Scientist: How does an antibody grip a site where greasy tryptophans and aliphatic side chains lie among polar, partly acidic loops? The target is a MAM domain-containing protein from Onchocercidae.

Its sequence is: MEEEKYEERRATLSFSYWRSNNISKLDVCIAQQNAFICTYTAPDIVGNELRWIKQKITLSNNLLTPFKIVFRARNIHTPSDIVAVDEIEYSNYPPKAFSSSVCFI

The starting antibody Fv is: VH: EVQLQQSGAELVRPGALVKLSCKASGFNLNYYFIHWVKQRPEQGLELIGWILAFFDRIIYDPKFQDKASITADTSSNTAYLQLSSLTSEDTAVYYCARTNPTRGLYWGQGTTLTVSS VL: DIKMTQSPSSMSASLGESVTITCKASRDIGNHISWYQQKPWKSPKTLIYYNSNLADGVPSRFSGSGSGQDYSLTISSLESDDTATYYCLQELSEPYTFGSGTKLELK

This is the structural model for those sequences.
């Protein structure tokens, strides 16, 4: 009766991001049917450097139903408010044949 | 450590073209907003526009749209402001400035441009 | 364009006094305002960003306040080093626009 089934259903999302300021925010969210849950928010920039940051997160949502990975930018008010994402890689562990997609909003 | 080194004073004739430079050191210019600001003694400060070179994004204030051309050379870590069809109204000090993640500007020392016949 | 009406255009004050400089925007700018100090023959220096946040190395005797269309910079306990021209800048909408400046002279 041991509880190890959850560990067998891991997904990893790797990406790079760039943010112009601490007012504009980046979230990573999962959309499934009528559920929308944000599991990661990029931390505030520390110091005076703007640079691309590589990030890797583990997705712990139910991976047995279709879902979408959503990169959400918040507080974009002026042309100088920029949130950029690149180098998006998704890996499913263990691999399973089910649908998933990534979109920006 | 972080510095914006602007080119020296310019004395030019009306109708000419001039290209002012702003060399960055201590950071990669490619990933920062570089603003250009005009200051005449009696007119105060006016934003000309800005460039974010990595994304090829350039924004101008509409009144400078036909006067100014902002570019950058990332290999030399230098931004440029080109001013065309010079008149006495272009006589000013020109500053370049970098944005700070805290939403302020970090300023260069300024370049004095004098347009004189 | 958002117009920034800055007042007064100039002022004199004594050491140790407190002064207030105002900027009125032609519409609500939602705290998207910054304040700059420019000393004679020097480049401008950021004092305040996003209405009320001090830039690095700026003394706490400088403060920004306001909301909506009405904003102010307060300088308390004036020092001789505060002789400068002060500018506000709205950063809500392009083209970003500066106030006309306030010259502060100490007696």
């Amino acid at each position: 009766m041991e509880e190890e089934k959850y560990e067998e259903r891991r997904a990893t999302l790797s990406f790079s991001y760039w943010r112009s300021n601490n007012i504009s925010k980046l979230d990573v969210c999962i959309a499934q049917q009528n559920a929308f849950i944000c599991t990661y928010t990029a931390p505030d920039i520390v110091g005076n450097e703007l640079r691309w940051i590589k990030q890797k997160i583990t997705l712990s949502n139910n991976l047995l139903t279709p879902f979408k990975i959503v990169f959400r930018a918040r507080n974009i008010h002026t042309p100088s408010d920029i949130v950029a994402v690149d180098e998006i890689e998704y890996s499913n562990y263990p691999p399973k044949a089910f649908s998933s997609s990534v979109c920006f909003i | 450590e972080v510095q914006l080194q602007q080119s020296g004073a310019e004395l030019v004739r009306p109708g000419a073209l001039v290209k002012l430079s702003c060399k960055a050191s201590g950071f990669n210019l490619n990933y920062y907003f570089i603003h250009w600001v005009k200051q005449r003694p009696e007119q105060g400060l006016e934003l000309i526009g800005w460039i974010l070179a990595f994304f090829d994004r350039i924004i101008y204030d509409p009144k400078f749209q036909d006067k100014a051309s902002i570019t950058a050379d990332t290999s030399s870590n230098t931004a440029y402001l080109q001013l065309s069809s010079l008149t006495s109204e272009d006589t000013a000090v020109y500053y370049c400035a970098r944005t700070n993640p805290t939403r302020g500007l970090y300023w260069g020392q300024g370049t004095t441009l004098t347009v004189s016949s | 364009d958002i117009k920034m009406t800055q007042s007064p255009s100039s002022m004199s004050a004594s050491l140790g006094e407190s002064v207030t400089i105002t900027c009125k925007a032609s519409r609500d700018i939602g705290n998207h305002i910054s304040w700059y100090q420019q000393k004679p023959w020097k480049s401008p220096k950021t004092l305040i960003y996003y209405n009320s946040n001090l830039a690095d190395g700026v003394p706490s005797r400088f403060s920004g306040s306001g909301s909506g269309q009405d904003y102010s910079l307060t300088i308390s306990s004036l020092e001789s080093d505060d002789t400068a021209t002060y500018y506000c800048l709205q950063e809500l909408s392009e083209p970003y626009t500066f106030g006309s400046g306030t010259k502060l002279e100490l007696k």

Colleague: It has to cover the greasy parts without leaving polar groups short of partners. All structures and binding changes here come from a model's predictions, not from measurement. Numbering is sequential along each chain.

Scientist: The first step pairs heavy-chain p.Arg57Phe and p.Arg103Ala. Arg57 hydrogen-bonds to the backbone of target Pro79, while Arg103 has no steady contact. Where does this variant stand against the start?

Colleague: Behind it in predicted binding, so the start remains our baseline. No reliable pose emerges. Phenylalanine's side chain cannot donate that hydrogen bond, which may matter, but either substitution could be responsible.

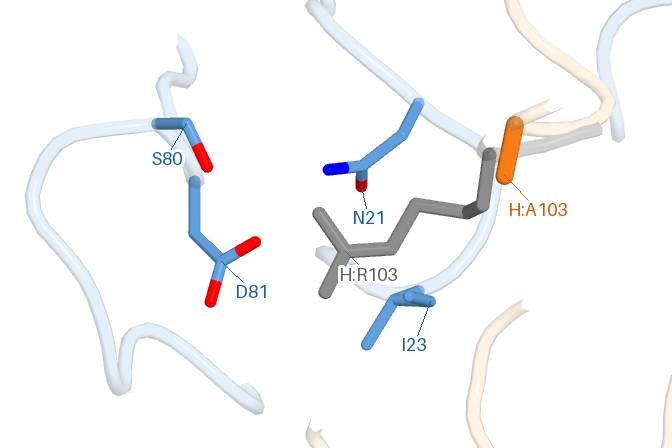
Heavy-chain p.Arg103Ala, with the old side chain gray, the new one orange, and target Asn21, Ile23, Ser80 and Asp81 blue. Each close-up shows one of several predicted models, with close polar atoms joined by dashes; the description keeps to bonds found in a majority of the models.

Scientist: In CDR-H2, heavy-chain Phe54 rests against target Trp52. Say we introduce p.Phe54Leu. Gain, loss, or no real change?

Colleague: A predicted gain, making this the baseline. Leucine lies against target Trp18 instead, although some contacts elsewhere with target Asn48, Glu49 and Trp52 disappear. The smaller hydrophobic side chain may fit better beside the tryptophans.

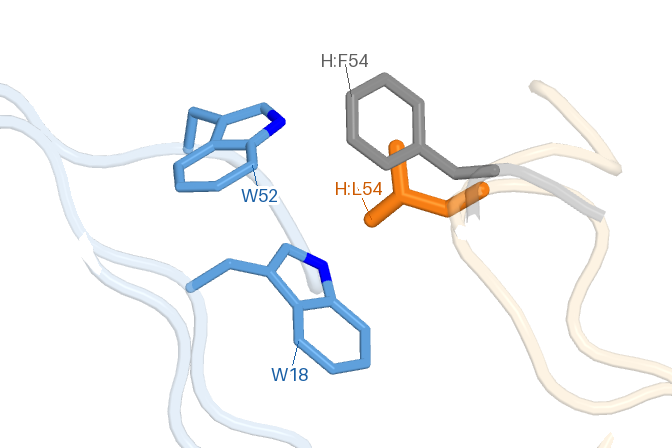
Heavy-chain p.Phe54Leu beside target Trp18 and Trp52.

Scientist: Light-chain His32, in CDR-L1, contacts target His77. Would p.His32Gln compromise the hold?

Colleague: Yes, the modelled hold weakens, and histidine stays. The variant cannot be placed confidently, so a preference for a ring here is only a guess.

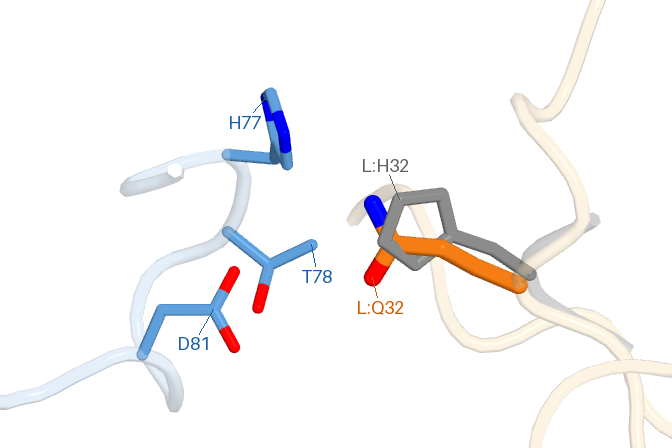
Light-chain p.His32Gln near target His77, Thr78 and Asp81.

Scientist: In CDR-H1, heavy-chain Tyr32 leans on target Leu50 and hydrogen-bonds to the target backbone at Asn48 and Leu50. Would you keep p.Tyr32Lys or drop it?

Colleague: Drop it; predicted binding suffers greatly, with no dependable pose. A flexible, charged lysine probably cannot replace the broad ring against that leucine.

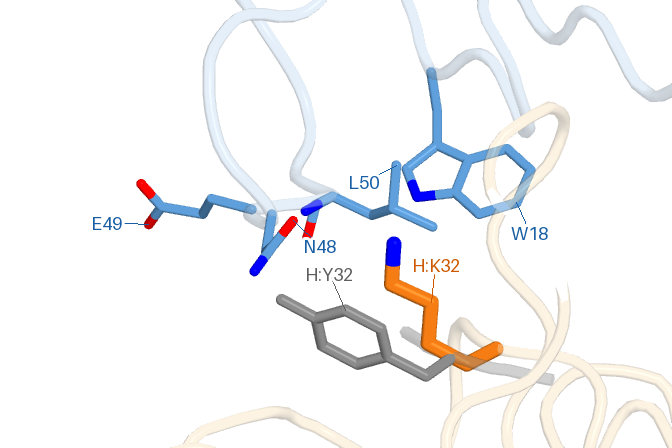
Heavy-chain p.Tyr32Lys laid onto the earlier pose, with target Trp18, Asn48, Glu49 and Leu50.

Scientist: In CDR-H3, heavy-chain Pro101 touches target Leu50, and Thr102 hydrogen-bonds to the backbone of target Gly47. Where does p.Pro101Ala with p.Thr102Tyr stand?

Colleague: Ahead of the baseline in predicted binding, so both carry forward. Ala101 makes a backbone-to-backbone hydrogen bond with target Asn22 and meets target Ile45 and Asn48, while Tyr102 covers that same Asn22. Heavy-chain Tyr32 loses its bond to target Asn48, and light-chain His32 leaves target His77. Removing proline may let the loop settle differently, but neither substitution can be credited alone.

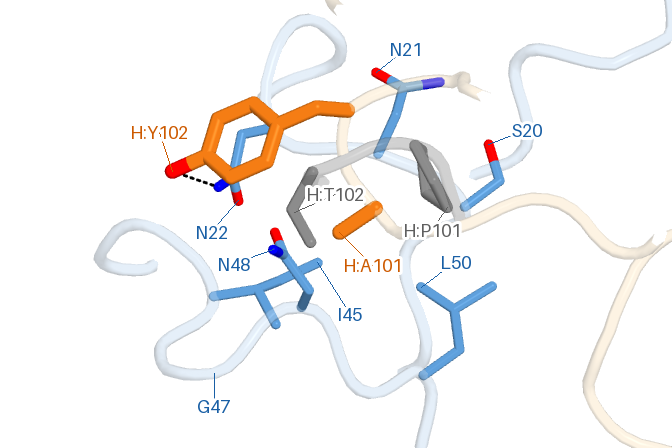
Heavy-chain p.Pro101Ala and p.Thr102Tyr among target Asn22, Ile45, Gly47, Asn48 and Leu50.

Scientist: In this baseline, heavy-chain Tyr31 lies against target Trp52. Does p.Tyr31Asp bring a gain, a loss, or no real change?

Colleague: A computed loss, so it is discarded. Aspartate only grazes target Trp18 and Leu50. Heavy-chain Tyr102 picks up target Asn21, but heavy-chain Arg103 loses a salt bridge to target Asp81. A carboxylate probably suits these hydrophobic neighbours poorly.

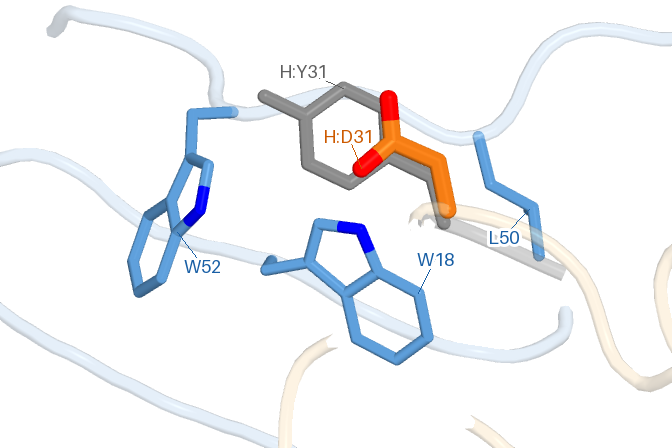
Heavy-chain p.Tyr31Asp near target Trp18, Leu50 and Trp52.

Scientist: Heavy-chain Asn100 contacts target Asn48, and light-chain Tyr96 hydrogen-bonds to target Ser80. Would heavy-chain p.Asn100Gly with light-chain p.Tyr96Phe compromise the hold?

Colleague: Unlikely; the predicted hold stays about the same, and the baseline stands. Glycine only brushes target Ser20, Asn48 and Leu50, phenylalanine lacks the hydroxyl for the bond, and light-chain Tyr50 leaves target Ile23. Those contacts may be dispensable, or opposing effects may cancel.

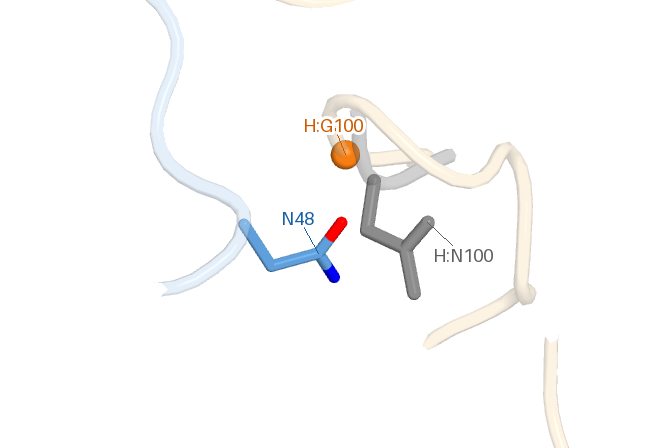
Heavy-chain p.Asn100Gly beside target Asn48.

Scientist: Heavy-chain Leu54 and Tyr102 rest on target Trp18 and Asn22, respectively. Keep or drop p.Leu54Ile with p.Tyr102Glu?

Colleague: Drop them; binding is expected to suffer. Isoleucine shifts to target Trp52, and glutamate scarcely reaches target Asn22 and Asn48. Altered branching, the missing ring or the added charge could each contribute.

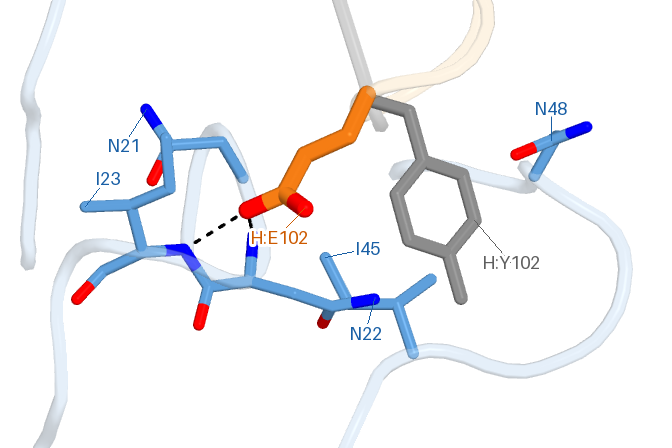
Heavy-chain p.Tyr102Glu near target Asn21, Asn22, Ile23 and Asn48.

Scientist: Heavy-chain Tyr32 holds target Leu50, heavy-chain Leu52 touches target Trp18, and heavy-chain Arg57 bonds to target Pro79. Where do p.Tyr32Trp, p.Leu52Asp and p.Arg57Gly together leave us?

Colleague: Far behind the baseline in predicted binding, without a trustworthy pose. Putting a charge against tryptophan may be costly, but so may enlarging the ring or deleting the hydrogen-bond donor.

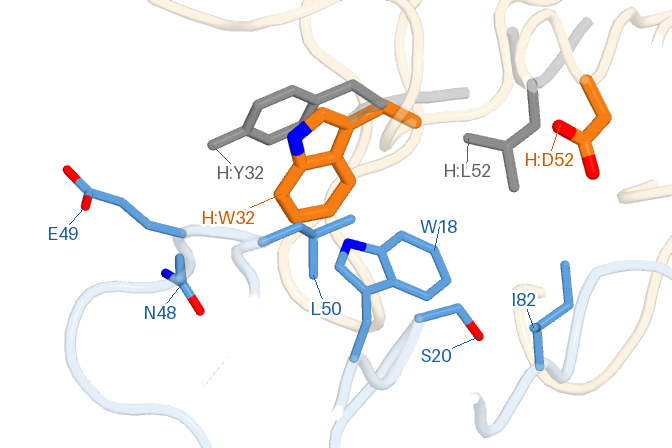
Heavy-chain p.Tyr32Trp and p.Leu52Asp laid onto the earlier pose, with target Trp18, Ser20, Leu50 and Ile82.

Scientist: Say we combine heavy-chain p.Tyr31Asn, p.Arg57Lys and p.Asn100Gly. The old residues contact target Trp52, Pro79 and Asn48, respectively. Gain, loss, or neither?

Colleague: A predicted gain, and all three enter the baseline. Asn31 touches and hydrogen-bonds to target Glu49, and its backbone bonds to that of target Leu50. Lysine preserves the bond to target Pro79, while glycine makes little contact. Heavy-chain Phe33, Ala101 and Tyr102 gain contacts with target Leu50, Asn48 and Gly47, respectively. Asn31's new bonds are a plausible explanation, though its effect is not isolated.

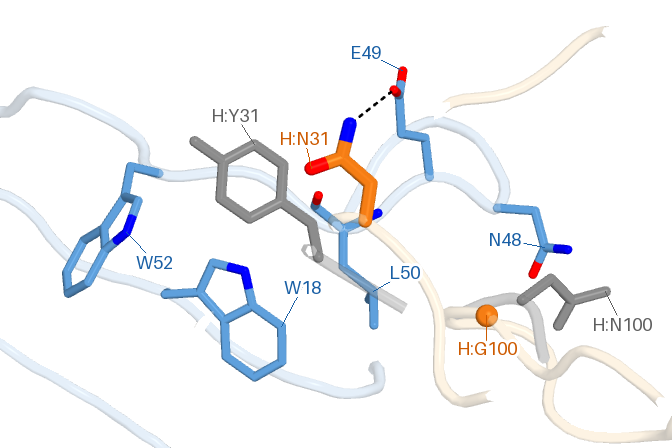
Heavy-chain p.Tyr31Asn and p.Asn100Gly with target Asn48, Glu49, Leu50 and Trp52.

Scientist: Heavy-chain Gly100 now just skims target Ser20, Asn48 and Leu50. Would p.Gly100Ala compromise the hold?

Colleague: Yes, severely in the prediction, so glycine stays. Alanine meets target Leu50, and heavy-chain Tyr32 and Tyr102 add contacts. However, heavy-chain Phe33 loses target Leu50, and heavy-chain Ala101 loses target Ile45 and a hydrogen bond to target Asn48. Size alone is an unlikely cause, since earlier baselines accommodate asparagine. Glycine and asparagine both readily adopt backbone angles that alanine disfavors, and this loop may need them.

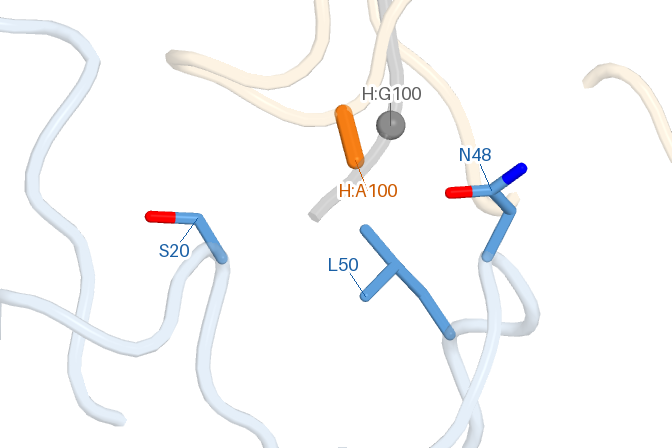
Heavy-chain p.Gly100Ala among target Ser20, Asn48 and Leu50.

Scientist: Heavy-chain Ala101 touches target Ile45 and bonds to target Asn48. In CDR-L3, light-chain Glu91 grazes target Thr78, and light-chain Leu92 rests on target His77. Keep or drop heavy-chain p.Ala101Pro with light-chain p.Glu91Met and p.Leu92Tyr?

Colleague: Drop them; computed binding falls steeply. Proline still packs and bonds to the backbone of target Asn22, but heavy-chain positions 101 and 102 lose their backbone hydrogen bonds to target Asn48. Met91 finds no steady partner, and Tyr92 makes only glancing contact. Proline's missing amide hydrogen may matter, despite new contacts nearby, though the light-chain substitutions could share the blame.

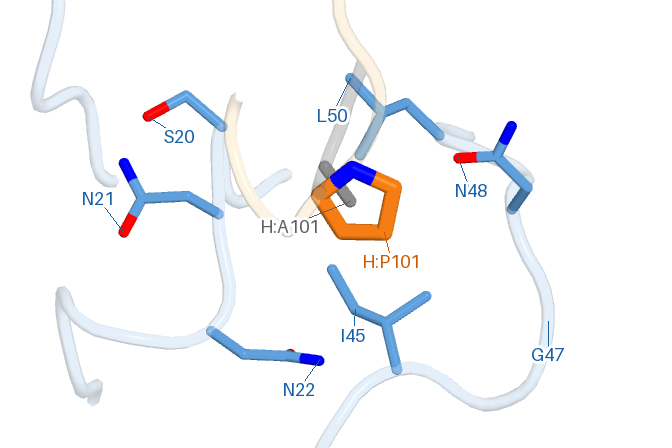
Heavy-chain p.Ala101Pro among target Asn22, Ile45, Asn48 and Leu50.

Scientist: On the heavy chain, Phe55 covers target Trp18 and Trp52, Lys57 bonds to target Pro79, and Gly100 makes little contact. Where does the variant with p.Phe55Leu, p.Lys57Tyr and p.Gly100Val stand?

Colleague: Far behind the baseline in modelled binding, with no convincing pose. Valine is suspect given alanine's result at that position, but reduced tryptophan coverage or the loss of lysine could also hurt.

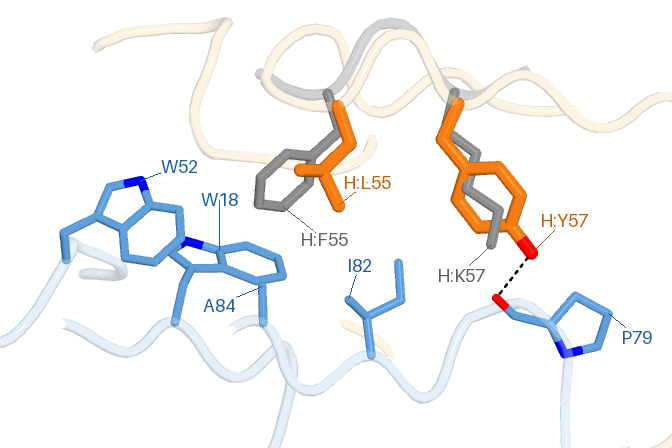
Heavy-chain p.Phe55Leu and p.Lys57Tyr with target Trp18, Trp52, Pro79, Ile82 and Ala84.

Scientist: Heavy-chain Gly104, in CDR-H3, has no steady target contact. Say we introduce p.Gly104Glu. Gain, loss, or no real change?

Colleague: A predicted gain, giving a new baseline. Glutamate itself hardly reaches target Asn48. Heavy-chain Ala101 gains a backbone bond with target Asn22, heavy-chain Tyr102 moves onto that residue from target Gly47 and Asn48, and heavy-chain Arg103 meets target Ile23. Heavy-chain Phe33 leaves target Leu50. The benefit is probably indirect, through the loop's shape.

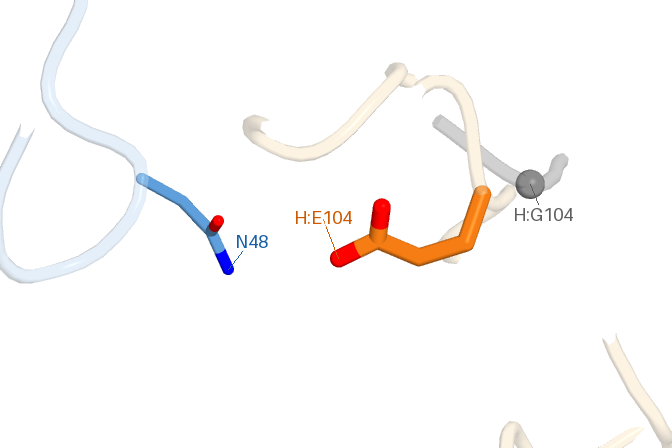
Heavy-chain p.Gly104Glu beside target Asn48.

Scientist: Heavy-chain Gly100 brushes target Ser20 and Asn48, while light-chain Leu92 and Ser93 graze target Thr78. Would heavy-chain p.Gly100Pro with light-chain p.Leu92Ile and p.Ser93Asn compromise the hold?

Colleague: Yes, the predicted hold is much weaker, so none is retained. Proline presses against target Asn48, while the new light-chain residues make little or no contact. Despite added packing elsewhere, heavy-chain Ala101 loses bonds to target Asn22 and Asn48, and heavy-chain Arg103 leaves target Ile23. Proline may distort the loop, though this step does not isolate it.

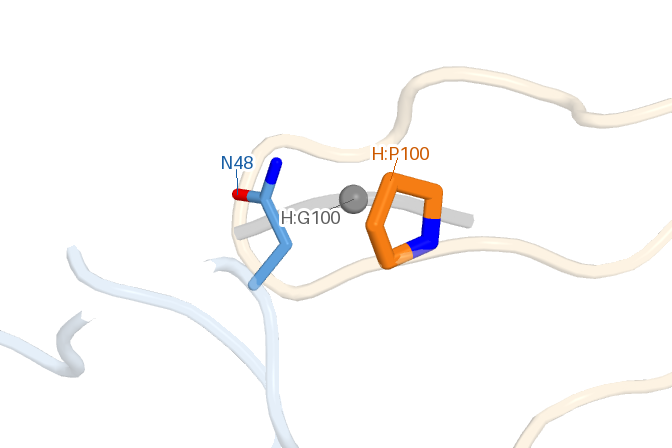
Heavy-chain p.Gly100Pro beside target Asn48.

Scientist: Which design comes out best overall?

Colleague: The one carrying heavy-chain p.Tyr31Asn, p.Phe54Leu, p.Arg57Lys, p.Asn100Gly, p.Pro101Ala, p.Thr102Tyr and p.Gly104Glu, with the light chain unchanged. Its predicted binding is far better than the start's, and its interface is modelled confidently.

Its sequence is: VH: EVQLQQSGAELVRPGALVKLSCKASGFNLNNYFIHWVKQRPEQGLELIGWILALFDKIIYDPKFQDKASITADTSSNTAYLQLSSLTSEDTAVYYCARTGAYRELYWGQGTTLTVSS VL: DIKMTQSPSSMSASLGESVTITCKASRDIGNHISWYQQKPWKSPKTLIYYNSNLADGVPSRFSGSGSGQDYSLTISSLESDDTATYYCLQELSEPYTFGSGTKLELK

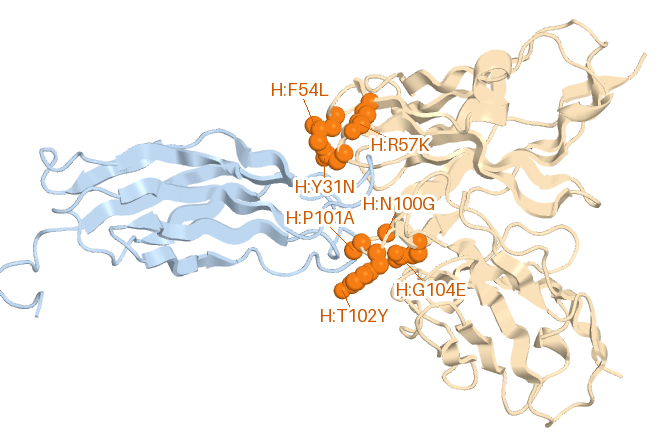
The final complex, with the target pale blue, the binder pale orange, and side chains that differ from the start as orange spheres.

Scientist: So what does this target want from a binder?

Colleague: The predictions favor hydrophobic heavy-chain Leu52, Leu54 and Phe55 around target Trp18, with the phenylalanine also reaching target Trp52. They favor heavy-chain Tyr32 against target Leu50, and a donor such as lysine at heavy-chain 57 for the backbone of target Pro79. Heavy-chain Phe33 and Trp50 pack around target Ser80, which light-chain Glu94 and Tyr96 hydrogen-bond, and light-chain 32 prefers histidine to glutamine.

In CDR-H3, shape appears to matter as much as side-chain contact. The favored heavy-chain loop has Gly100 and Glu104 flanking Ala101, whose backbone bonds to target Asn22 and Asn48, Tyr102 against target Asn22, and Arg103 paired with target Asp81.

On the heavy chain, the predictions argue against aspartate at 31, lysine at 32 and alanine at 100. Valine or proline at 100, proline at 101, aromatics at 57 and acids at 52 or 102 also look unfavorable, though that evidence comes only from combined substitutions.